Designing a nanobody against Gp437

The target is the protein Gp437, or possibly one domain of it. The binding site is mainly a helical surface, with a strand and loops alongside.

The target sequence is: MHYEETKKDLFTLPTDYVLAHCIATDARMGAGIAVEFAKRYGGLRPKLQNMDLAIGDVILYKKNILTHQVLNLITKKYSTGKPTRDSFNQTILNLKKVVLENNIKKIGMPLIGSGLDRLSWSESRNFIQETFKDIDVEIIVCKL

The starting nanobody is: EVQLVESGGGLVQAGGSLRLSCVASGITVRTAVLAWYRQPPGNERDWVATIFLSNTAYADSVKGRFTVSRDNAKNTLYLQMNSLEPEDTATYYCWDYSNRIWGQGTLVTVSS

In silico complex, binder last:
Amino acid sequence: MHYEETKKDLFTLPTDYVLAHCIATDARMGAGIAVEFAKRYGGLRPKLQNMDLAIGDVILYKKNILTHQVLNLITKKYSTGKPTRDSFNQTILNLKKVVLENNIKKIGMPLIGSGLDRLSWSESRNFIQETFKDIDVEIIVCKL
Amino acid sequence: EVQLVESGGGLVQAGGSLRLSCVASGITVRTAVLAWYRQPPGNERDWVATIFLSNTAYADSVKGRFTVSRDNAKNTLYLQMNSLEPEDTATYYCWDYSNRIWGQGTLVTVSS
């Protein structure tokens, strides 16, 4: 695994990076960085809203070869709520399975679980690094 | 057809130990994302632990007391529960994330 945190706009990463973010089962995508994902990847929100989503789900979305694929991490039940450390960690383990199944080699993400979701970034980072340390993947965390 | 069958529940005194088993068919336990959940009487199901390959994650309420593991040859998921407390009283379920399949559950009762 290669891990990097950098000051960069997540959406400027090359399109061979799969972009990850956290959302709720209701898939409202109405606050934080989820607004940008809904705006930039047309069809994403309606597709997710038509699914029976549960905490722990990881949904890979691909519109076409010219845009990033998106990993949607379902870490909380309602968009007005917050994830727990428990819901976050179980979702990260399921993310590893999706990454391996789809042969994903390059992942870009914001400080997932932080900000509006109120989880400690240092704890989330440590769990991500431990989970992915034994597989061939590049993870770039983009912060502004 | 994917099927999960839990066993090993029973009555145990506080401070005691139990090992639960979840025998799987229709999936390969070695490569599955599997979890234990529990449902206390009159409450919703709560996540307990998840295992995938060499990685595990635990609910804060069970860390250091419970250990999730598997036996690939028997296609079986285990939950070793130590230092049991009355608050651990629940029906315990195994869960397969990929197929969204629950087992039927096994009851654990911890008496004081």
């Amino acid at each position: 695994m290669h891990y990097e945190e950098t000051k960069k706009d997540l959406f400027t990463l090359p399109t061979d990076y799969v972009l990850a973010h956290c959302i709720a089962t209701d898939a409202r995508m109405g606050a934080g960085i989820a607004v940008e994902f809904a705006k930039r990847y047309g069809g994403l929100r309606p597709k997710l809203q038509n699914m029976d989503l549960a905490i722990g789900d990881v949904i890979l979305y691909k519109k076409n070869i010219l845009t990033h694929q998106v990993l949607n991490l379902i870490t909380k039940k309602y968009s007005t709520g917050k994830p727990t450390r428990d819901s976050f960690n179980q979702t990260i383990l399921n993310l590893k399975k999706v990454v391996l199944e789809n042969n994903i080699k390059k992942i870009g993400m914001p400080l997932i679980g932080s900000g509006l979701d109120r989880l400690s970034w240092s704890e989330s980072r440590n769990f991500i690094q431990e989970t992915f340390k034994d597989i061939d993947v590049e993870i770039i965390v983009c912060k502004l | 057809e994917v099927q999960l069958v839990e066993s090993g529940g029973g009555l145990v005194q506080a401070g005691g130990s139990l090992r639960l088993s979840c025998v799987a068919s229709g999936i390969t336990v070695r490569t599955a994302v599997l979890a234990w959940y529990r449902q206390p009487p009159g409450n919703e199901r709560d996540w307990v632990a998840t295992i995938f390959l060499s990685n595990t994650a635990y609910a804060d309420s069970v860390k250091g007391r419970f250990t999730v593991s598997r036996d690939n040859a028997k296609n079986t998921l285990y939950l070793q529960m130590n230092s049991l407390e009355p608050e651990d009283t629940a029906t315990y379920y195994c869960w397969d994330y990929s197929n969204r399949i629950w087992g039927q559950g096994t009851l654990v009762t911890v008496s004081s």

Residues are numbered sequentially along each chain, not by an antibody scheme. All structures and binding changes here are computed rather than measured. Each round makes substitutions in the nanobody and compares the result with the baseline, the best design so far.

Do A57G and S98T together raise, lower or preserve predicted binding? They lower it. The binder's Ala57, in CDR2, rests against target Leu93 and Phe127, while its Ser98, in CDR3, only grazes target Lys97. The variant cannot be placed reliably. Glycine may give up a useful hydrophobic contact, but the pair hides which substitution matters.

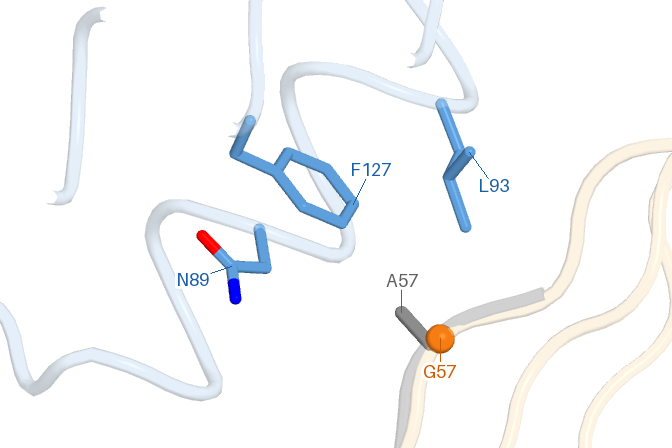
A57G is shown near target Asn89, Leu93 and Phe127, with the old side chain gray, the new one orange and target residues blue. Throughout, dashed lines are the polar contacts of just the one model drawn; the description keeps to bonds found in a majority of the models.

Does A32L help or hurt in the model? It hurts badly. The binder's Ala32, in CDR1, makes only glancing contact with target Lys97, and with leucine no dependable complex emerges. Perhaps the loop has no room for a larger side chain.

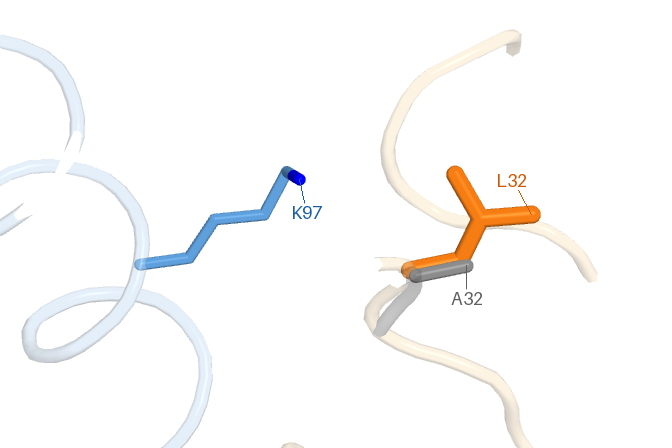
A32L is laid onto the earlier design's pose beside target Lys97.

Do N55Y and R100K tighten or loosen the modelled complex? They loosen it greatly, leaving the binding geometry uncertain. In the baseline, CDR2's Asn55 lies against target Leu93 and Thr131 and hydrogen-bonds to target Lys96. CDR3's Arg100 forms a salt bridge with target Asp57 and a hydrogen bond to the backbone of target Asp52. Tyrosine is much bulkier than asparagine, and lysine lacks arginine's broad bonding group, so either could be responsible.

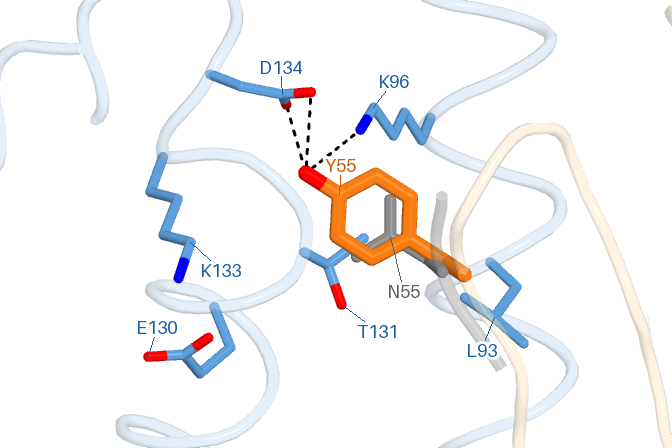
N55Y is shown with target Leu93, Lys96, Glu130, Thr131, Lys133 and Asp134.

What does R100Q do to predicted binding? It lowers it sharply, and the model finds no convincing placement. Glutamine is shorter than the binder's arginine and neutral, so it cannot make the salt bridge to target Asp57. This acidic patch appears to need a long, positive partner.

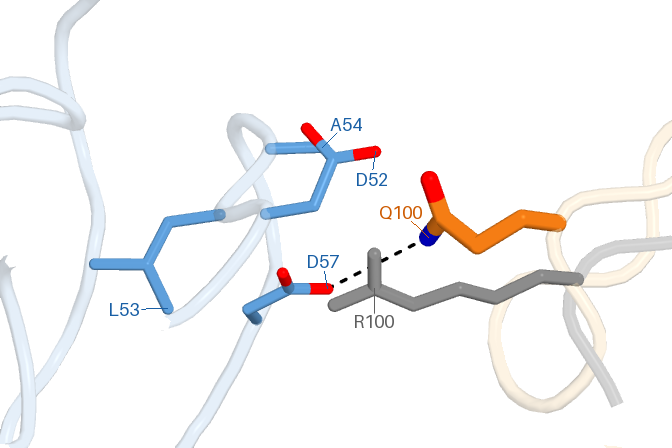
R100Q is shown with target Asp52, Leu53, Ala54 and Asp57.

Is A59R predicted to help or hurt? It helps, and joins the baseline. At this CDR2 position, alanine and arginine both just brush target Asp86, while the binder's Ala57 loses its contact with target Leu93. The contacts do not explain the gain, though longer-range attraction to the aspartate is plausible.

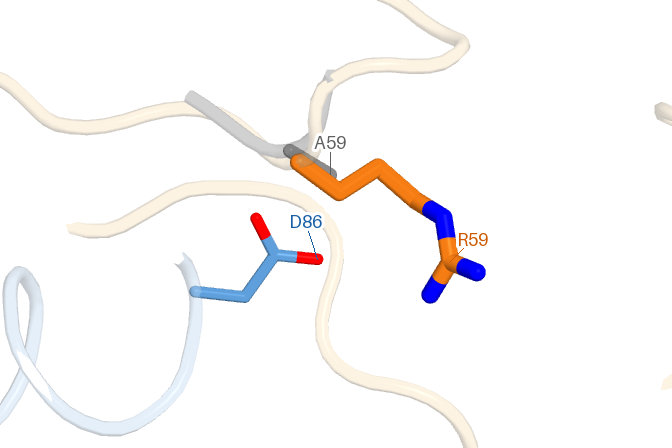
A59R is shown beside target Asp86.

In the model, does A32N tighten or loosen the complex? It loosens it greatly. The binder's alanine hardly meets target Lys97, yet asparagine leaves the arrangement unresolved. With polar and hydrophobic replacements both faring poorly, size or loop shape seems the likelier constraint.

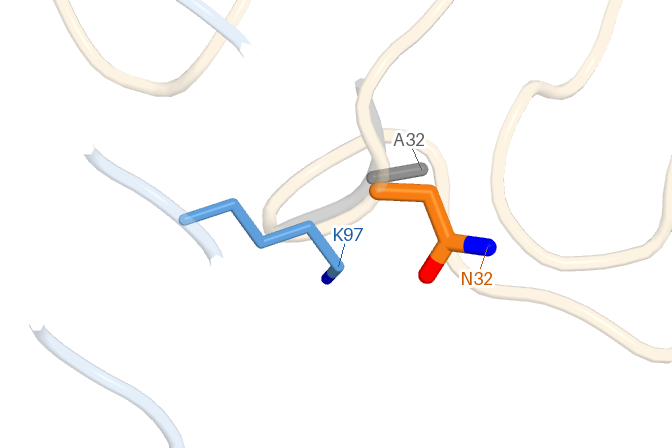
A32N is laid onto the earlier design's pose beside target Lys97.

Do N55Y and Y58F raise, lower or preserve computed binding? They lower it steeply, with no trustworthy pose. In CDR2, Y58F removes a hydroxyl from a residue that only skims target Asp86, while N55Y replaces the hydrogen-bond partner of target Lys96. Appearing in both this pair and the earlier one makes N55Y suspect, although it is never tested alone.

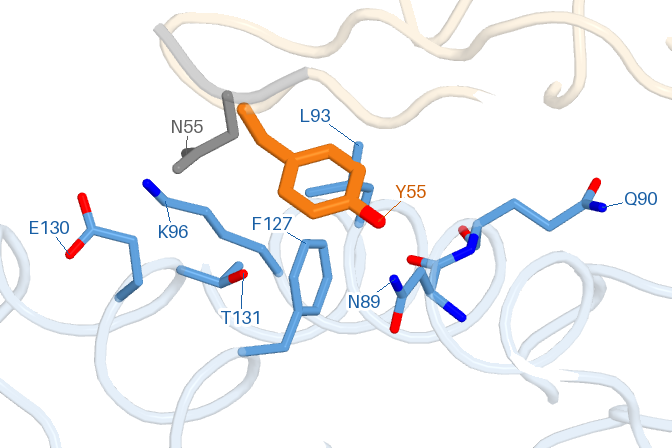
N55Y is laid onto the earlier design's pose among target residues including Leu93, Lys96 and Thr131.

Do T31E and N55T help or hurt the prediction? They hurt. In CDR1, Glu31 keeps threonine's backbone hydrogen bond to target Lys97. The binder's Thr55, like asparagine, touches target Leu93 and Thr131 and bonds to target Lys96. These preserved contacts leave the decline unexplained.

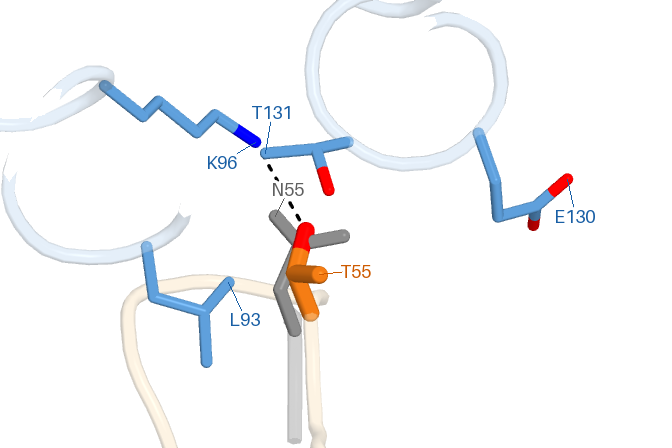
N55T is shown with target Leu93, Lys96, Glu130 and Thr131.

Do V33T and S98D tighten or loosen the computed complex? They loosen it considerably. CDR1's Val33 sits against target Asn94 and Lys97, whereas threonine scarcely reaches them. The binder's new Asp98 gains packing and a salt bridge with target Lys97 but lies near the like-charged target Glu101. Lost packing, repulsion or both could outweigh the bridge.

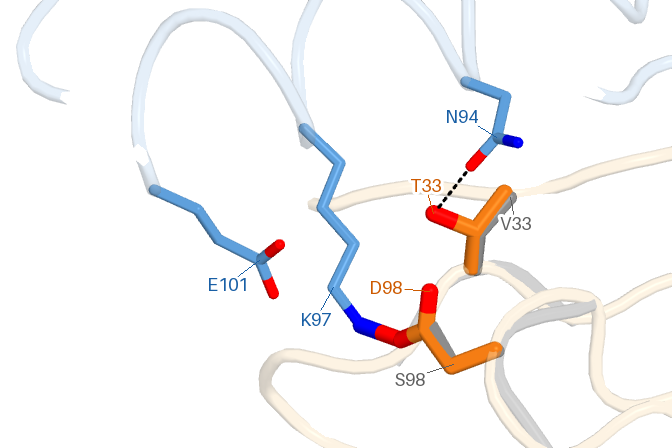
S98D and V33T are shown with target Asn94, Lys97 and Glu101.

Which way does F52Y move predicted binding? It raises it, and the substitution is carried forward. Both rings at this CDR2 position lie against target Lys96, Lys97 and Leu100. The added hydroxyl may suit the polar surroundings of the lysines, but no new contact accounts for the gain.

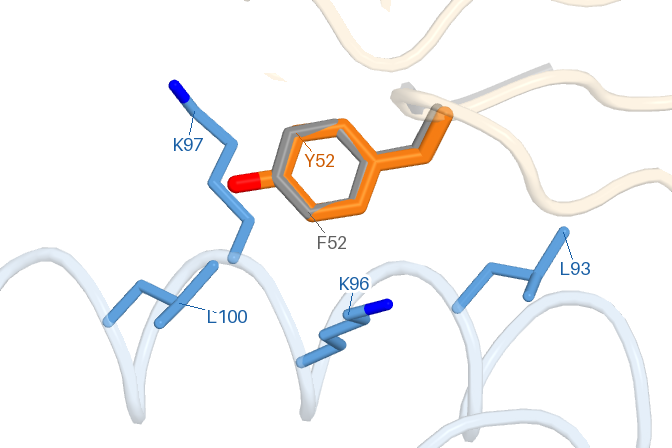
F52Y is shown with target Leu93, Lys96, Lys97 and Leu100.

Are S54G and Y97K expected to help or hurt? They hurt severely, and the model cannot settle on a complex. CDR2's Ser54 has only marginal contact with target Asp134, but CDR3's Tyr97 nestles against target Gln90 and Asn94 and hydrogen-bonds to the former. Losing that ring seems the likelier cause, though glycine could also unsettle CDR2.

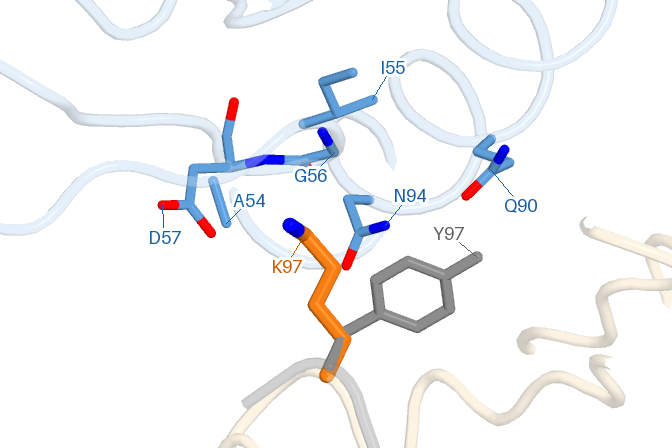
Y97K is laid onto the earlier design's pose near target residues including Gly56, Gln90 and Asn94.

In the model, do V33L and S98D tighten or loosen the complex? They tighten it, and both enter the baseline. The binder's Leu33 keeps valine's contacts with target Asn94 and Lys97 and also reaches target Leu93. Its Asp98 again bridges to target Lys97 while close to target Glu101. The gain comes despite binder Thr31 losing its backbone hydrogen bond and binder Tyr97 losing its packing. The contrast with V33T and S98D suggests that hydrophobic reach at position 33 matters, although the baseline has since gained F52Y.

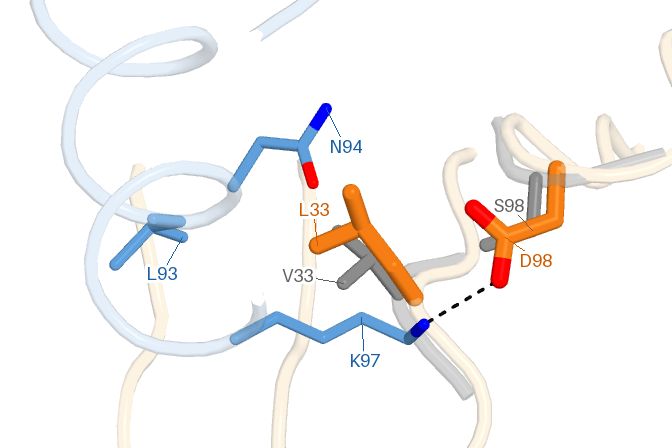
V33L and S98D are shown with target Leu93, Asn94 and Lys97.

Does Y52W raise, lower or preserve modelled binding? It lowers it drastically. The binder's tyrosine fits against target Lys96, Lys97 and Leu100, but tryptophan yields no reliable arrangement. Its double ring is probably too large for a spot that accepts phenylalanine and tyrosine.

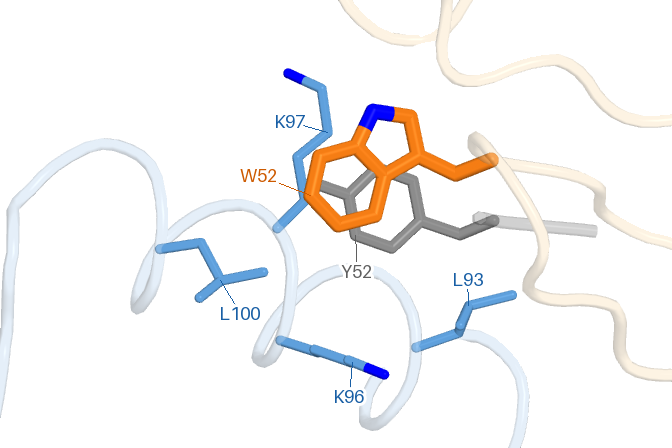
Y52W is shown with target Leu93, Lys96, Lys97 and Leu100.

Do L33I and Y52W together help or hurt in the model? They hurt greatly, again leaving the placement in doubt. Isoleucine branches closer to the backbone than the binder's leucine and might meet target Leu93, Asn94 and Lys97 differently. Since Y52W alone already causes a large predicted loss, this round says little about L33I.

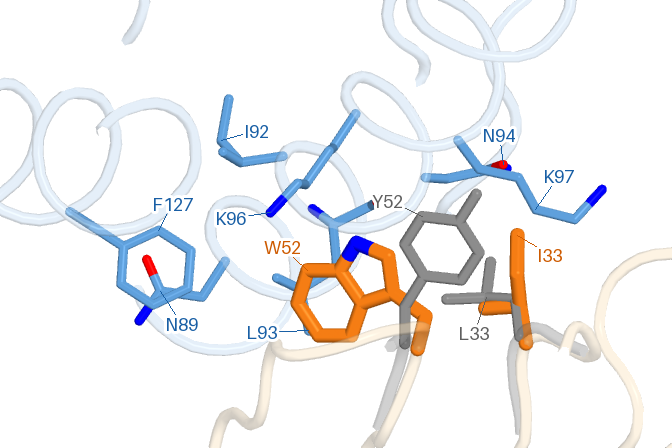
Y52W and L33I are laid onto the earlier design's pose near target Leu93, Asn94, Lys96 and Lys97.

Do A57I and R59K tighten or loosen the predicted complex? They tighten it, and both are kept. The binder's Ala57 touches only target Phe127, whereas isoleucine also reaches target Asn89, Gln90 and Leu93. Its Lys59, like arginine, stays positive and just grazes target Asp86. Fuller packing is the likelier explanation, but neither substitution is isolated.

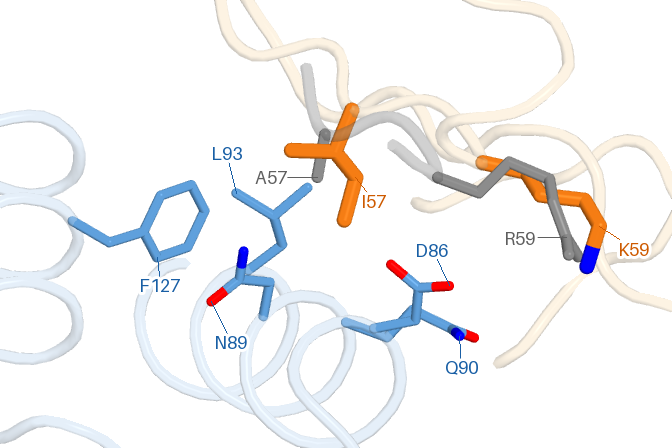
A57I and R59K are shown with target Asp86, Asn89, Gln90, Leu93 and Phe127.

That design is the best overall. It carries V33L, F52Y, A57I, A59K and S98D, and is predicted to bind far better than the start, with a confidently modelled interface.

Its sequence is: EVQLVESGGGLVQAGGSLRLSCVASGITVRTALLAWYRQPPGNERDWVATIYLSNTIYKDSVKGRFTVSRDNAKNTLYLQMNSLEPEDTATYYCWDYDNRIWGQGTLVTVSS

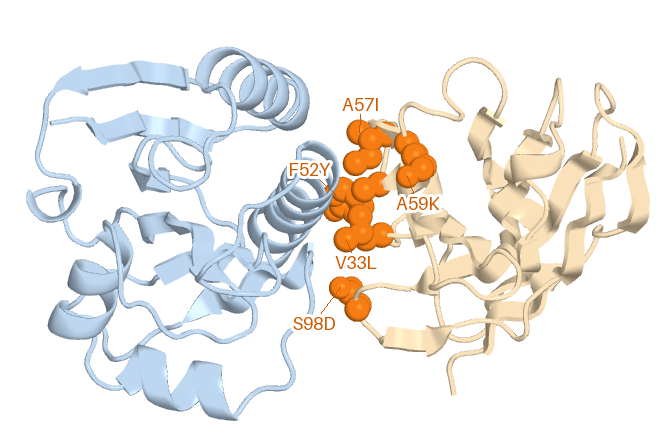
The whole final complex has the target in pale blue, the binder in pale orange and side chains that differ from the start as orange spheres.

For this target, the predictions favor hydrophobic packing around its Leu93, supplied by binder Leu33 and Ile57 alongside Thr50, with framework Trp47 against target Asp86 and Gln90. They favor tyrosine at binder position 52, over target Lys96, Lys97 and Leu100. Among the polar contacts, the best design keeps binder Asn55 bonded to target Lys96, binder Tyr97 bonded to target Gln90, and binder Arg100 bridging target Asp52 and Asp57. A positive side chain at binder position 59 is also favored, and binder Asp98 pairs with target Lys97, though its separate value is unknown.

In the binder, the predictions argue against enlarging Ala32, placing tryptophan at 52 or removing the charge at 100. Less certainly, because they come only in pairs, they discourage threonine at 33, tyrosine at 55, glycine at 57 and lysine at 97.